Target, large ribosomal subunit protein mL49 from Mucoromycotina: MLRSLTLLARRSYTTANNAPSYFVSRTSNNGIPVYTDFKNGGTQHLTIIRRIEGDAEALKNEIVALFPDAPSNFARVNPVNNHIILKGIHMNEIKEWLIQKGF

Starting nanobody (VHH): EVQLVESGGGLVQPGGSLTLSCAASGSISDFSLMAWYRQAPGKKRELVAEIFRSGETDYMDSVKGRFTISRDNAKNSVYLQMNSLRAEDTAVYYCAAIDYDYDVNPYDHWGQGTLVTVSS

The two are predicted to dock like this:
């Protein structure tokens, strides 16, 4: 596979009236900042998105749109640390979506 | 109700080291994450370092490579090892514990803080 450069050309870049209201930075180990957590002996599964600068509510709303059948209490923002908390295990989907957004 | 008590703050010269401790009155493995925050006079409280239940850690960029967060579940304690201290690290340091849950707002538990002063 010699022509992987075509995939790099798909990288999204936007400038004009679409300045991001949020930014998601990579972790100190250069990873995508999405975690899973298991509570109550494994009966609660959570997906946590970290390192959000700016409008975490805007990011949350975009992510919720990916799950149109989700319940009304599917997602929330913790205002102390700007983390987004989702019900369930969605780490891989969210990581892929963030990469496609250019993060 | 979980209580968090910080210790280990003090006066130190630039380039020096301190270890902060945070002792919890209950099991720290019950929290989704534990974190250290700091607040300098006239500035907003900022996240310094966090450690998740899984053991994964993250740091603010300005302390990366100088500070290390760790925990000891048997002692219900979280630590912040601070090396190569700078005047800009002067602040009150707070331990925090966060327990995310499905149906309620996250619980935030905060200690009272310990002062770190870096001055020559």
């Amino acid at each position: 596979m010699l022509r992987s450069l075509t995939l790099l050309a798909r990288r999204s870049y936007t400038t004009a009236n679409n300045a991001p209201s949020y930014f998601v930075s990579r972790t100190s180990n250069n990873g995508i900042p999405v975690y899973t957590d298991f509570k109550n002996g494994g009966t609660q599964h959570l997906t946590i998105i970290r390192r959000i600068e700016g409008d975490a509510e805007a990011l949350k709303n975009e992510i919720v749109a990916l799950f149109p059948d989700a319940p009304s209490n599917f997602a929330r923002v913790n205002p102390v640390n700007n983390h987004i908390i989702l019900k369930g295990i969605h780490m891989n989907e969210i990581k892929e979506w963030l990469i496609q957004k250019g993060f | 109700e979980v209580q968090l008590v910080e210790s280990g703050g003090g006066l130190v010269q630039p380039g020096g080291s301190l270890t902060l401790s945070c002792a919890a009155s209950g099991s720290i493995s019950d929290f989704s994450l534990m974190a250290w925050y700091r607040q300098a006079p006239g500035k907003k409280r900022e996240l310094v370092a966090e450690i998740f239940r899984s053991g994964e850690t993250d740091y603010m960029d300005s302390v990366k490579g100088r500070f290390t967060i760790s925990r000891d579940n048997a002692k219900n304690s979280v630590y912040l090892q601070m090396n190569s201290l700078r005047a800009e690290d002067t602040a009150v340091y707070y331990c925090a514990a966060i327990d995310y849950d499905y149906d309620v707002n996250p619980y935030d538990h905060w200690g009272q803080g310990t002062l770190v002063t870096v001055s020559s």

The site spanned target strands and neighboring loops. The nanobody's CDR1 met target D37, CDR2 lay against Y35, R50 and R51, and CDR3 covered the hydrophobic L46, I48 and I85 and their polar surroundings. Numbering runs sequentially along each chain, not by an antibody scheme.

No experimental data stand behind these structures or binding outcomes; all are predictions. Each round mutated the reference, meaning the best nanobody so far, and mutations were kept only where stated.

Round 1 tested Y102A in CDR3. The tyrosine lay against target Q44, H45, L46 and K87 and hydrogen-bonded to the H45 backbone, while its own backbone bonded to Q44 and R76. Our model estimated that Y102A left binding about unchanged. Alanine retained only packing against K87, so the ring seemed dispensable despite its many neighbors.

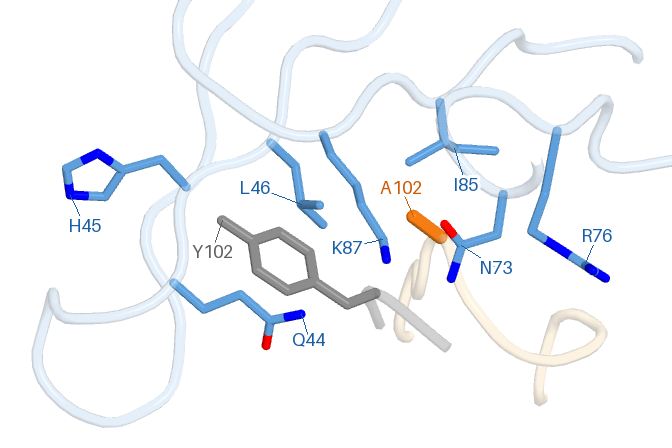
Y102A near target Q44, H45, L46 and K87, with the old side chain gray, the new one orange and target residues blue. Throughout, dashed lines are the polar contacts of just the one model drawn; the description keeps to bonds found in a majority of the models.

Round 2 made Y100G/D101S in CDR3. Y100 rested on target I48 and I85 and hydrogen-bonded to H83, D101 bonded to Q44, and their backbones bonded to K39 and R76, respectively. For this variant, predicted binding strength shrank sharply. No reliable pose emerged. Lost packing and a more flexible loop were plausible causes, but the mutations were not separated.

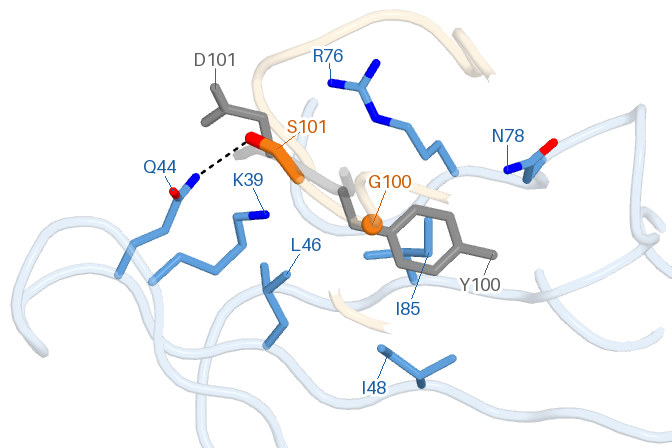
Y100G/D101S near target K39, Q44, I48, R76 and I85.

Round 3 applied E56T to a CDR2 glutamate that leaned on target Y35. Computed against the reference, the outcome was flat for binding. Threonine also touched Y35, suggesting that this contact needed neither length nor charge.

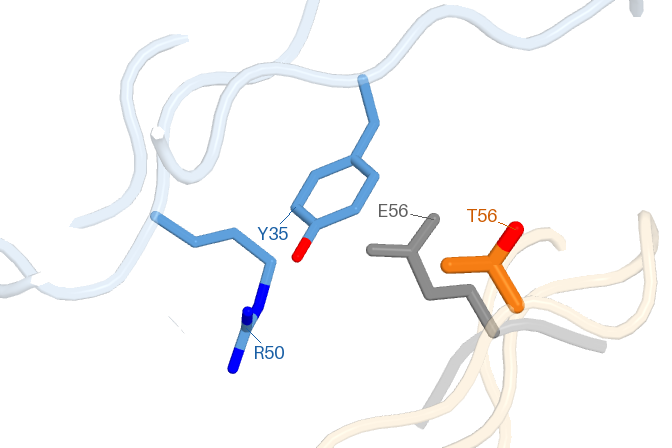
E56T beside target Y35 and R50.

Round 4, Y100R/D101G, replaced the tyrosine on target I48 and I85 and the aspartate bonded to Q44. Our model estimated that the pair greatly diminished binding. The nanobody could not be placed with confidence. Arginine's charge may have suited the hydrophobic patch poorly, and glycine may have loosened the loop.

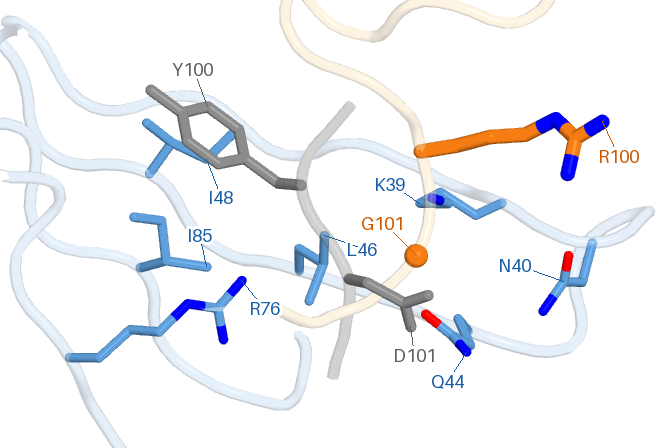
Y100R/D101G laid onto the earlier design's pose, near target K39, Q44, I48 and I85.

Round 5 tried Y100M, exchanging the ring that contacted target I48, I85 and H83 for a flexible, nonpolar chain. For this variant, predicted binding strength fell. The pose was uncertain, but hydrophobicity alone appeared insufficient here.

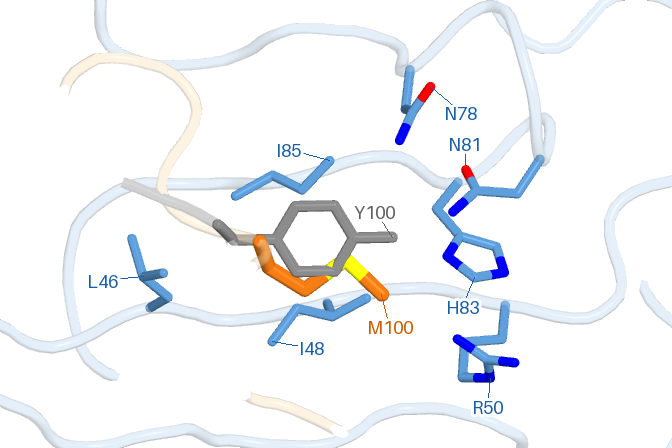
Y100M among target I48, H83 and I85.

Round 6, Y100T, put a short, hydroxyl-bearing residue in place of the same ring. Computed against the reference, the outcome was negative for binding. No dependable contacts could be read; threonine was probably too short to cover the target's isoleucines and reach H83.

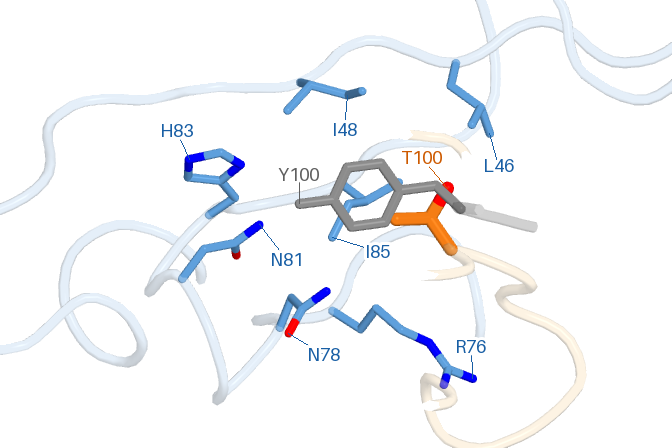
Y100T among target I48, N78, H83 and I85.

Round 7 made D58E in CDR2. The aspartate touched target T27, hydrogen-bonded to the side chain and backbone of S28, and formed a salt bridge with R51. Our model estimated that D58E diminished binding, and it gave no trustworthy pose. Since the charge was conserved, the extra methylene likely upset a closely spaced polar network.

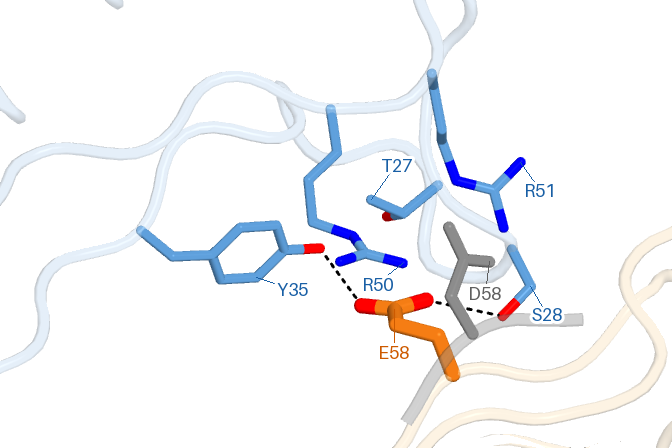
D58E near target T27, S28, R50 and R51.

Round 8 tested S32T in CDR1, where serine hydrogen-bonded to target D37. For this variant, predicted binding strength grew, and it became the reference. Threonine kept the bond and also packed against D37, so its added methyl group may have improved the fit. Target K39 gained a backbone hydrogen bond from binder D30, lost the one from Y100, and now sat near the like charge of binder R53.

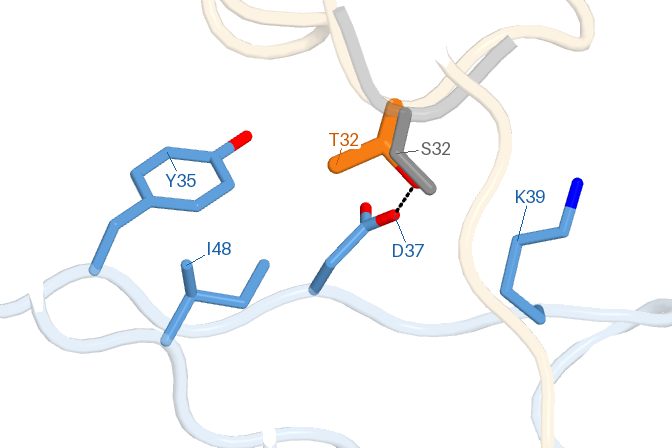
S32T near target Y35, D37 and K39.

Round 9 combined L33I/S54N. L33 in CDR1 only grazed target H83, and S54 in CDR2 had no consistent partner. Computed against the reference, the outcome was positive for binding, and both mutations were carried forward. I33 still just brushed H83, and N54 made no lasting contact in this prediction. The contacts did not explain the gain, and neither mutation could be credited alone.

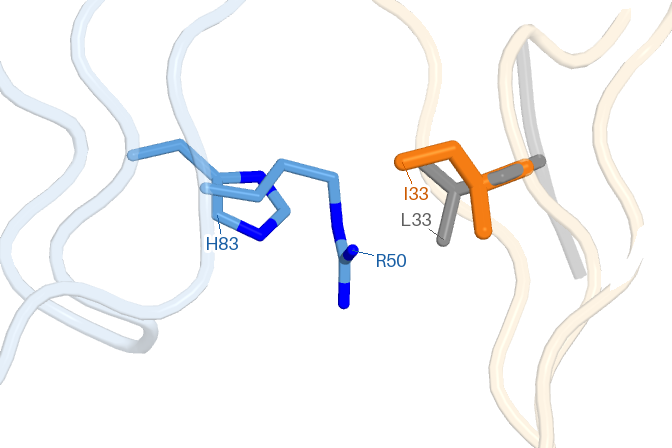
L33I near target R50 and H83.

Round 10 made Y100W/D101E. In the updated reference, Y100 nestled among target I48, N78, H83 and I85 and hydrogen-bonded to N78, N81 and H83; the D101 backbone bonded to R76. Our model estimated that the pair greatly diminished binding. Tryptophan lay against L46, R76, N78 and I85, with a backbone bond to K39, while glutamate only skimmed K39. Binder D103 gained a bond to target N73. Losing tyrosine's hydrogen bonds may have contributed, although either mutation could have been costly.

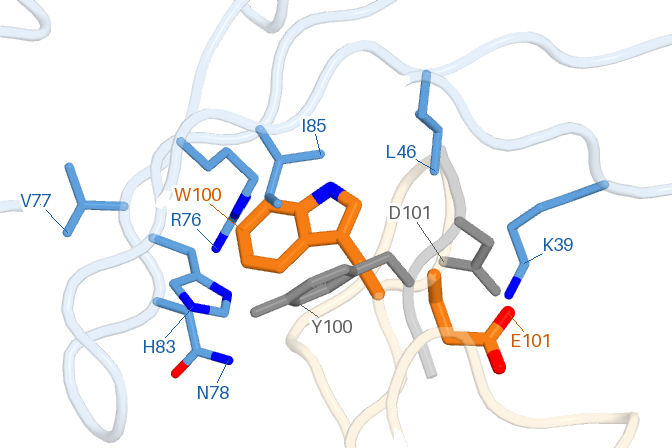
Y100W/D101E near target K39, L46, R76, N78 and I85.

Round 11, Y100F, removed just the hydroxyl from the tyrosine bonded to target N78, N81 and H83. For this variant, predicted binding strength dropped steeply. Phenylalanine still covered I48, H83 and I85, and its backbone bonded to K39, but the side-chain bonds vanished, as did binder Y102's backbone bond to target Q44. Together with the methionine and threonine variants, this suggested that the position needed both ring and hydroxyl.

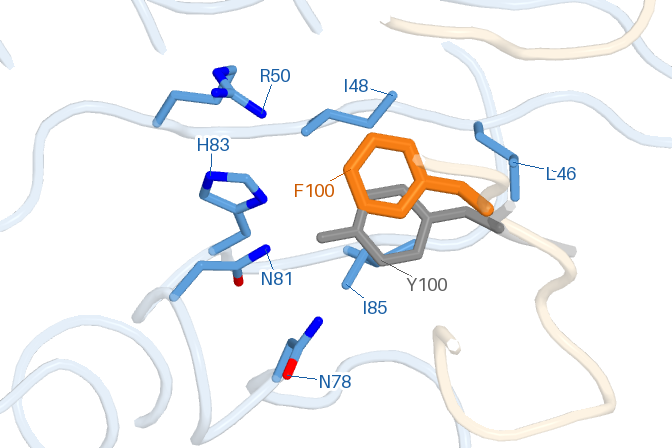
Y100F among target I48, N78, N81, H83 and I85.

Round 12 tested D101N, neutralizing a residue whose backbone bonded to target R76. Computed against the reference, the outcome was essentially flat for binding. Asparagine made only glancing contact with Q44, L46 and R76. Elsewhere, binder R53 bonded to the target's F38 backbone and binder W110 reached V80. The charge at 101 appeared unnecessary.

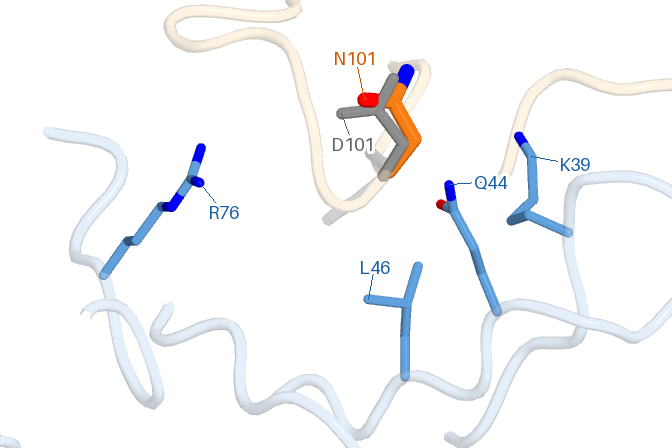
D101N near target Q44, L46 and R76.

Round 13 applied D108N to a CDR3 aspartate that hydrogen-bonded to target N78. Our model estimated that D108N boosted binding, and it joined the reference. Asparagine preserved that bond and settled against target V80, as did binder framework residue W110, while Y100 recovered its backbone bond to K39. A neutral amide was probably easier to bury beside valine than a carboxylate.

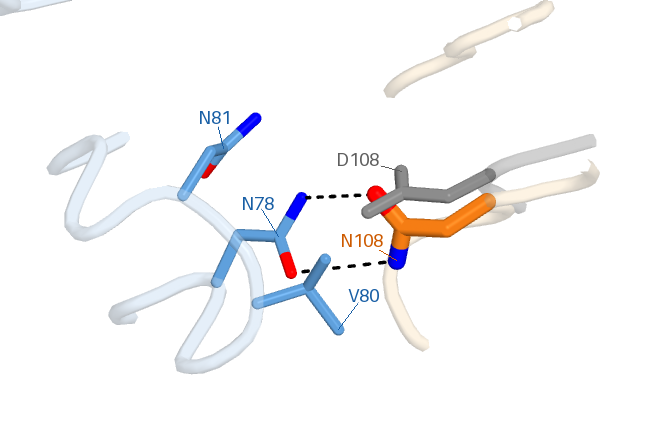
D108N beside target N78, V80 and N81.

Round 14, N105Q, lengthened a CDR3 residue that lightly touched target R76. For this variant, predicted binding strength shrank. Glutamine found no stable partner. Binder Y100 and Y102 lost their backbone bonds to target K39 and R76, respectively, and binder P106 came off R76, suggesting a disturbance of the wider loop.

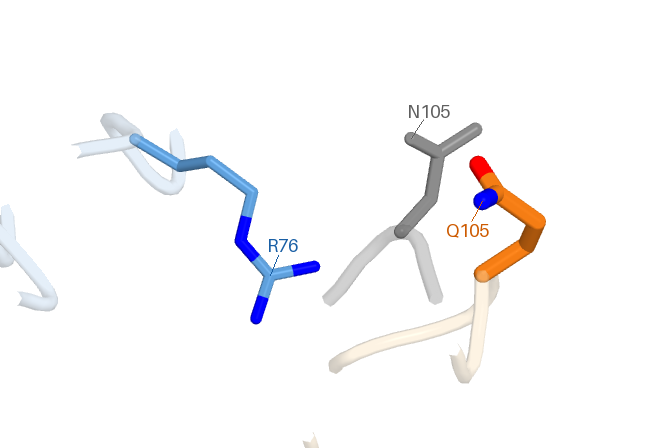
N105Q near target R76.

Round 15 tried D101Y, where the aspartate now hydrogen-bonded to target Q44. Computed against the reference, binding came out about level. Tyrosine lay along target K39 and N40, with a backbone bond to R76. As with asparagine, the position seemed tolerant of substitution.

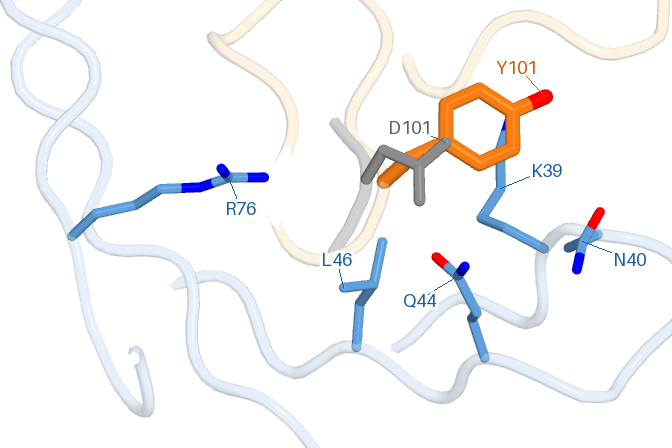
D101Y near target K39, N40, Q44 and R76.

Round 16 made P106N, replacing a CDR3 proline seated against target R76 and N78. Our model estimated that P106N diminished binding. Asparagine held no persistent contact, although binder N105 gained a bond to R76 and binder Y107 met N78. These evidently did not make up for proline's fit or its restraint on the backbone.

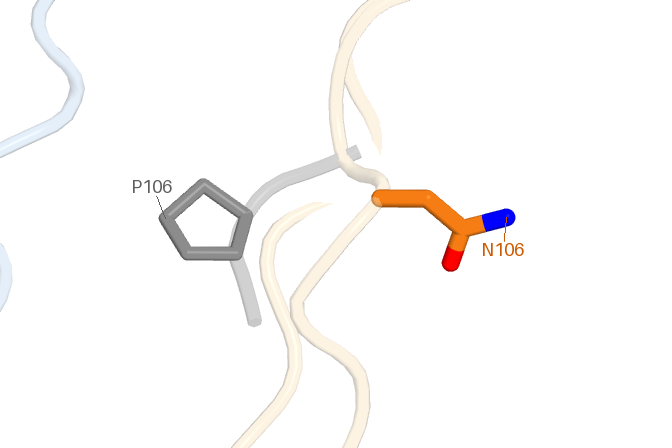
P106N, with the old binder laid onto the new pose and no target residue close enough to draw.

Round 17 tested R53D in CDR2. Arginine formed a salt bridge with target D37 and a backbone bond to Y35, while lying near the positive K39. For this variant, predicted binding strength shrank drastically. Aspartate faced D37 with the same charge, so attraction had likely turned into repulsion. Binder Y100 and D101 also lost their bonds to target K39 and Q44, though the binder's D30 backbone gained one to K39.

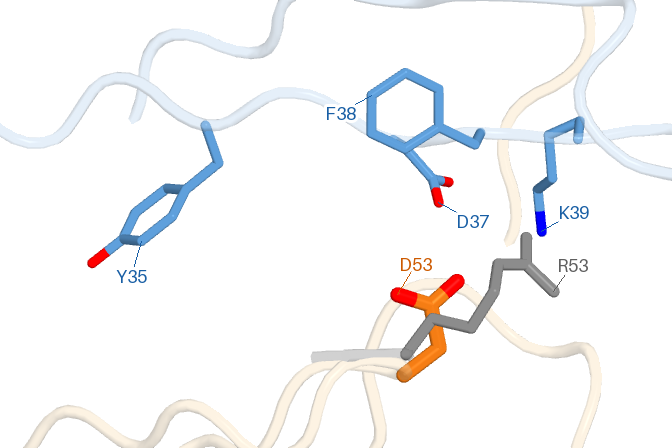
R53D near target Y35, D37, F38 and K39.

Round 18 combined D101Y/P106Y, replacing the aspartate bonded to target Q44 and the proline against R76 and N78. Computed against the reference, the outcome was negative for binding. Y106 covered target R76, N78 and P79, while Y101 scarcely reached L46. Binder R53 and V104 gained contacts, but Y102 lost its bonds to target Q44 and H45 and its packing against L46. Because D101Y alone had been tolerated, replacing proline was the likelier cause, perhaps through a change in loop shape.

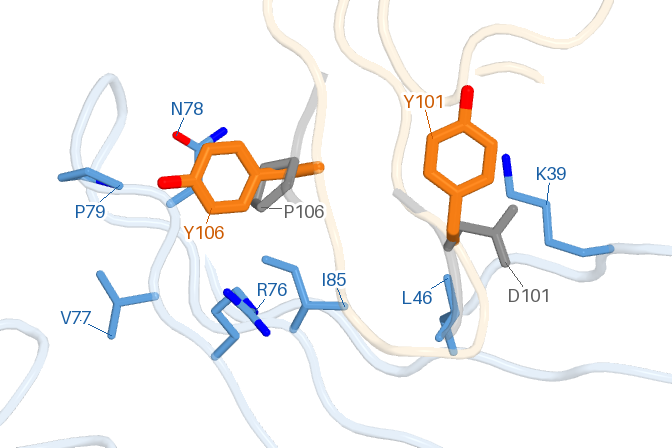
D101Y/P106Y near target L46, R76, N78 and P79.

The best design overall was S32T/L33I/S54N/D108N, predicted to bind far better than the start. Its interface was modelled with confidence, and in that complex binder N54 rested against target Y35 and made a backbone hydrogen bond to it.

Final nanobody: EVQLVESGGGLVQPGGSLTLSCAASGSISDFTIMAWYRQAPGKKRELVAEIFRNGETDYMDSVKGRFTISRDNAKNSVYLQMNSLRAEDTAVYYCAAIDYDYDVNPYNHWGQGTLVTVSS

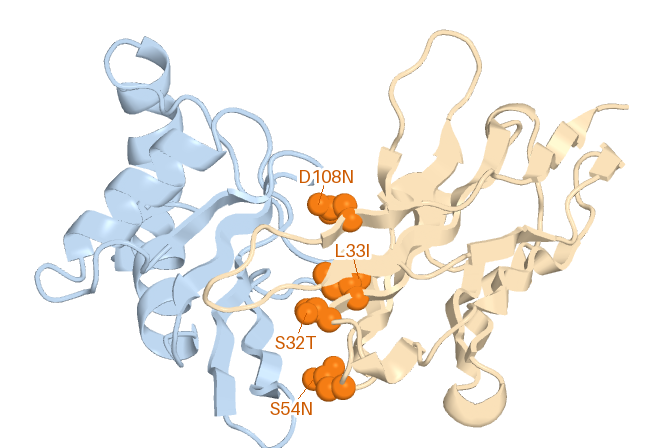
The whole final complex, with the target pale blue, the binder pale orange and side chains that differ from the start as orange spheres.

Against this target, the predictions favored an interface carried by binder Y100, R53 and D58. Tyrosine supplied a ring for target I48 and I85 and a hydroxyl for N78, N81 and H83. Arginine offered a positive charge to D37, and the short aspartate fitted S28 and the basic R50 and R51. Around these, the predictions preferred threonine at binder position 32, a neutral amide at 108 beside target V80, the I33/N54 pair, and retention of N105 and P106, probably for loop shape. Binder positions 56, 101 and 102 tolerated the single mutations tried. The changes to avoid, by these predictions, were replacing Y100 even with phenylalanine, making position 53 acidic, lengthening D58 or N105, and giving up the proline at 106.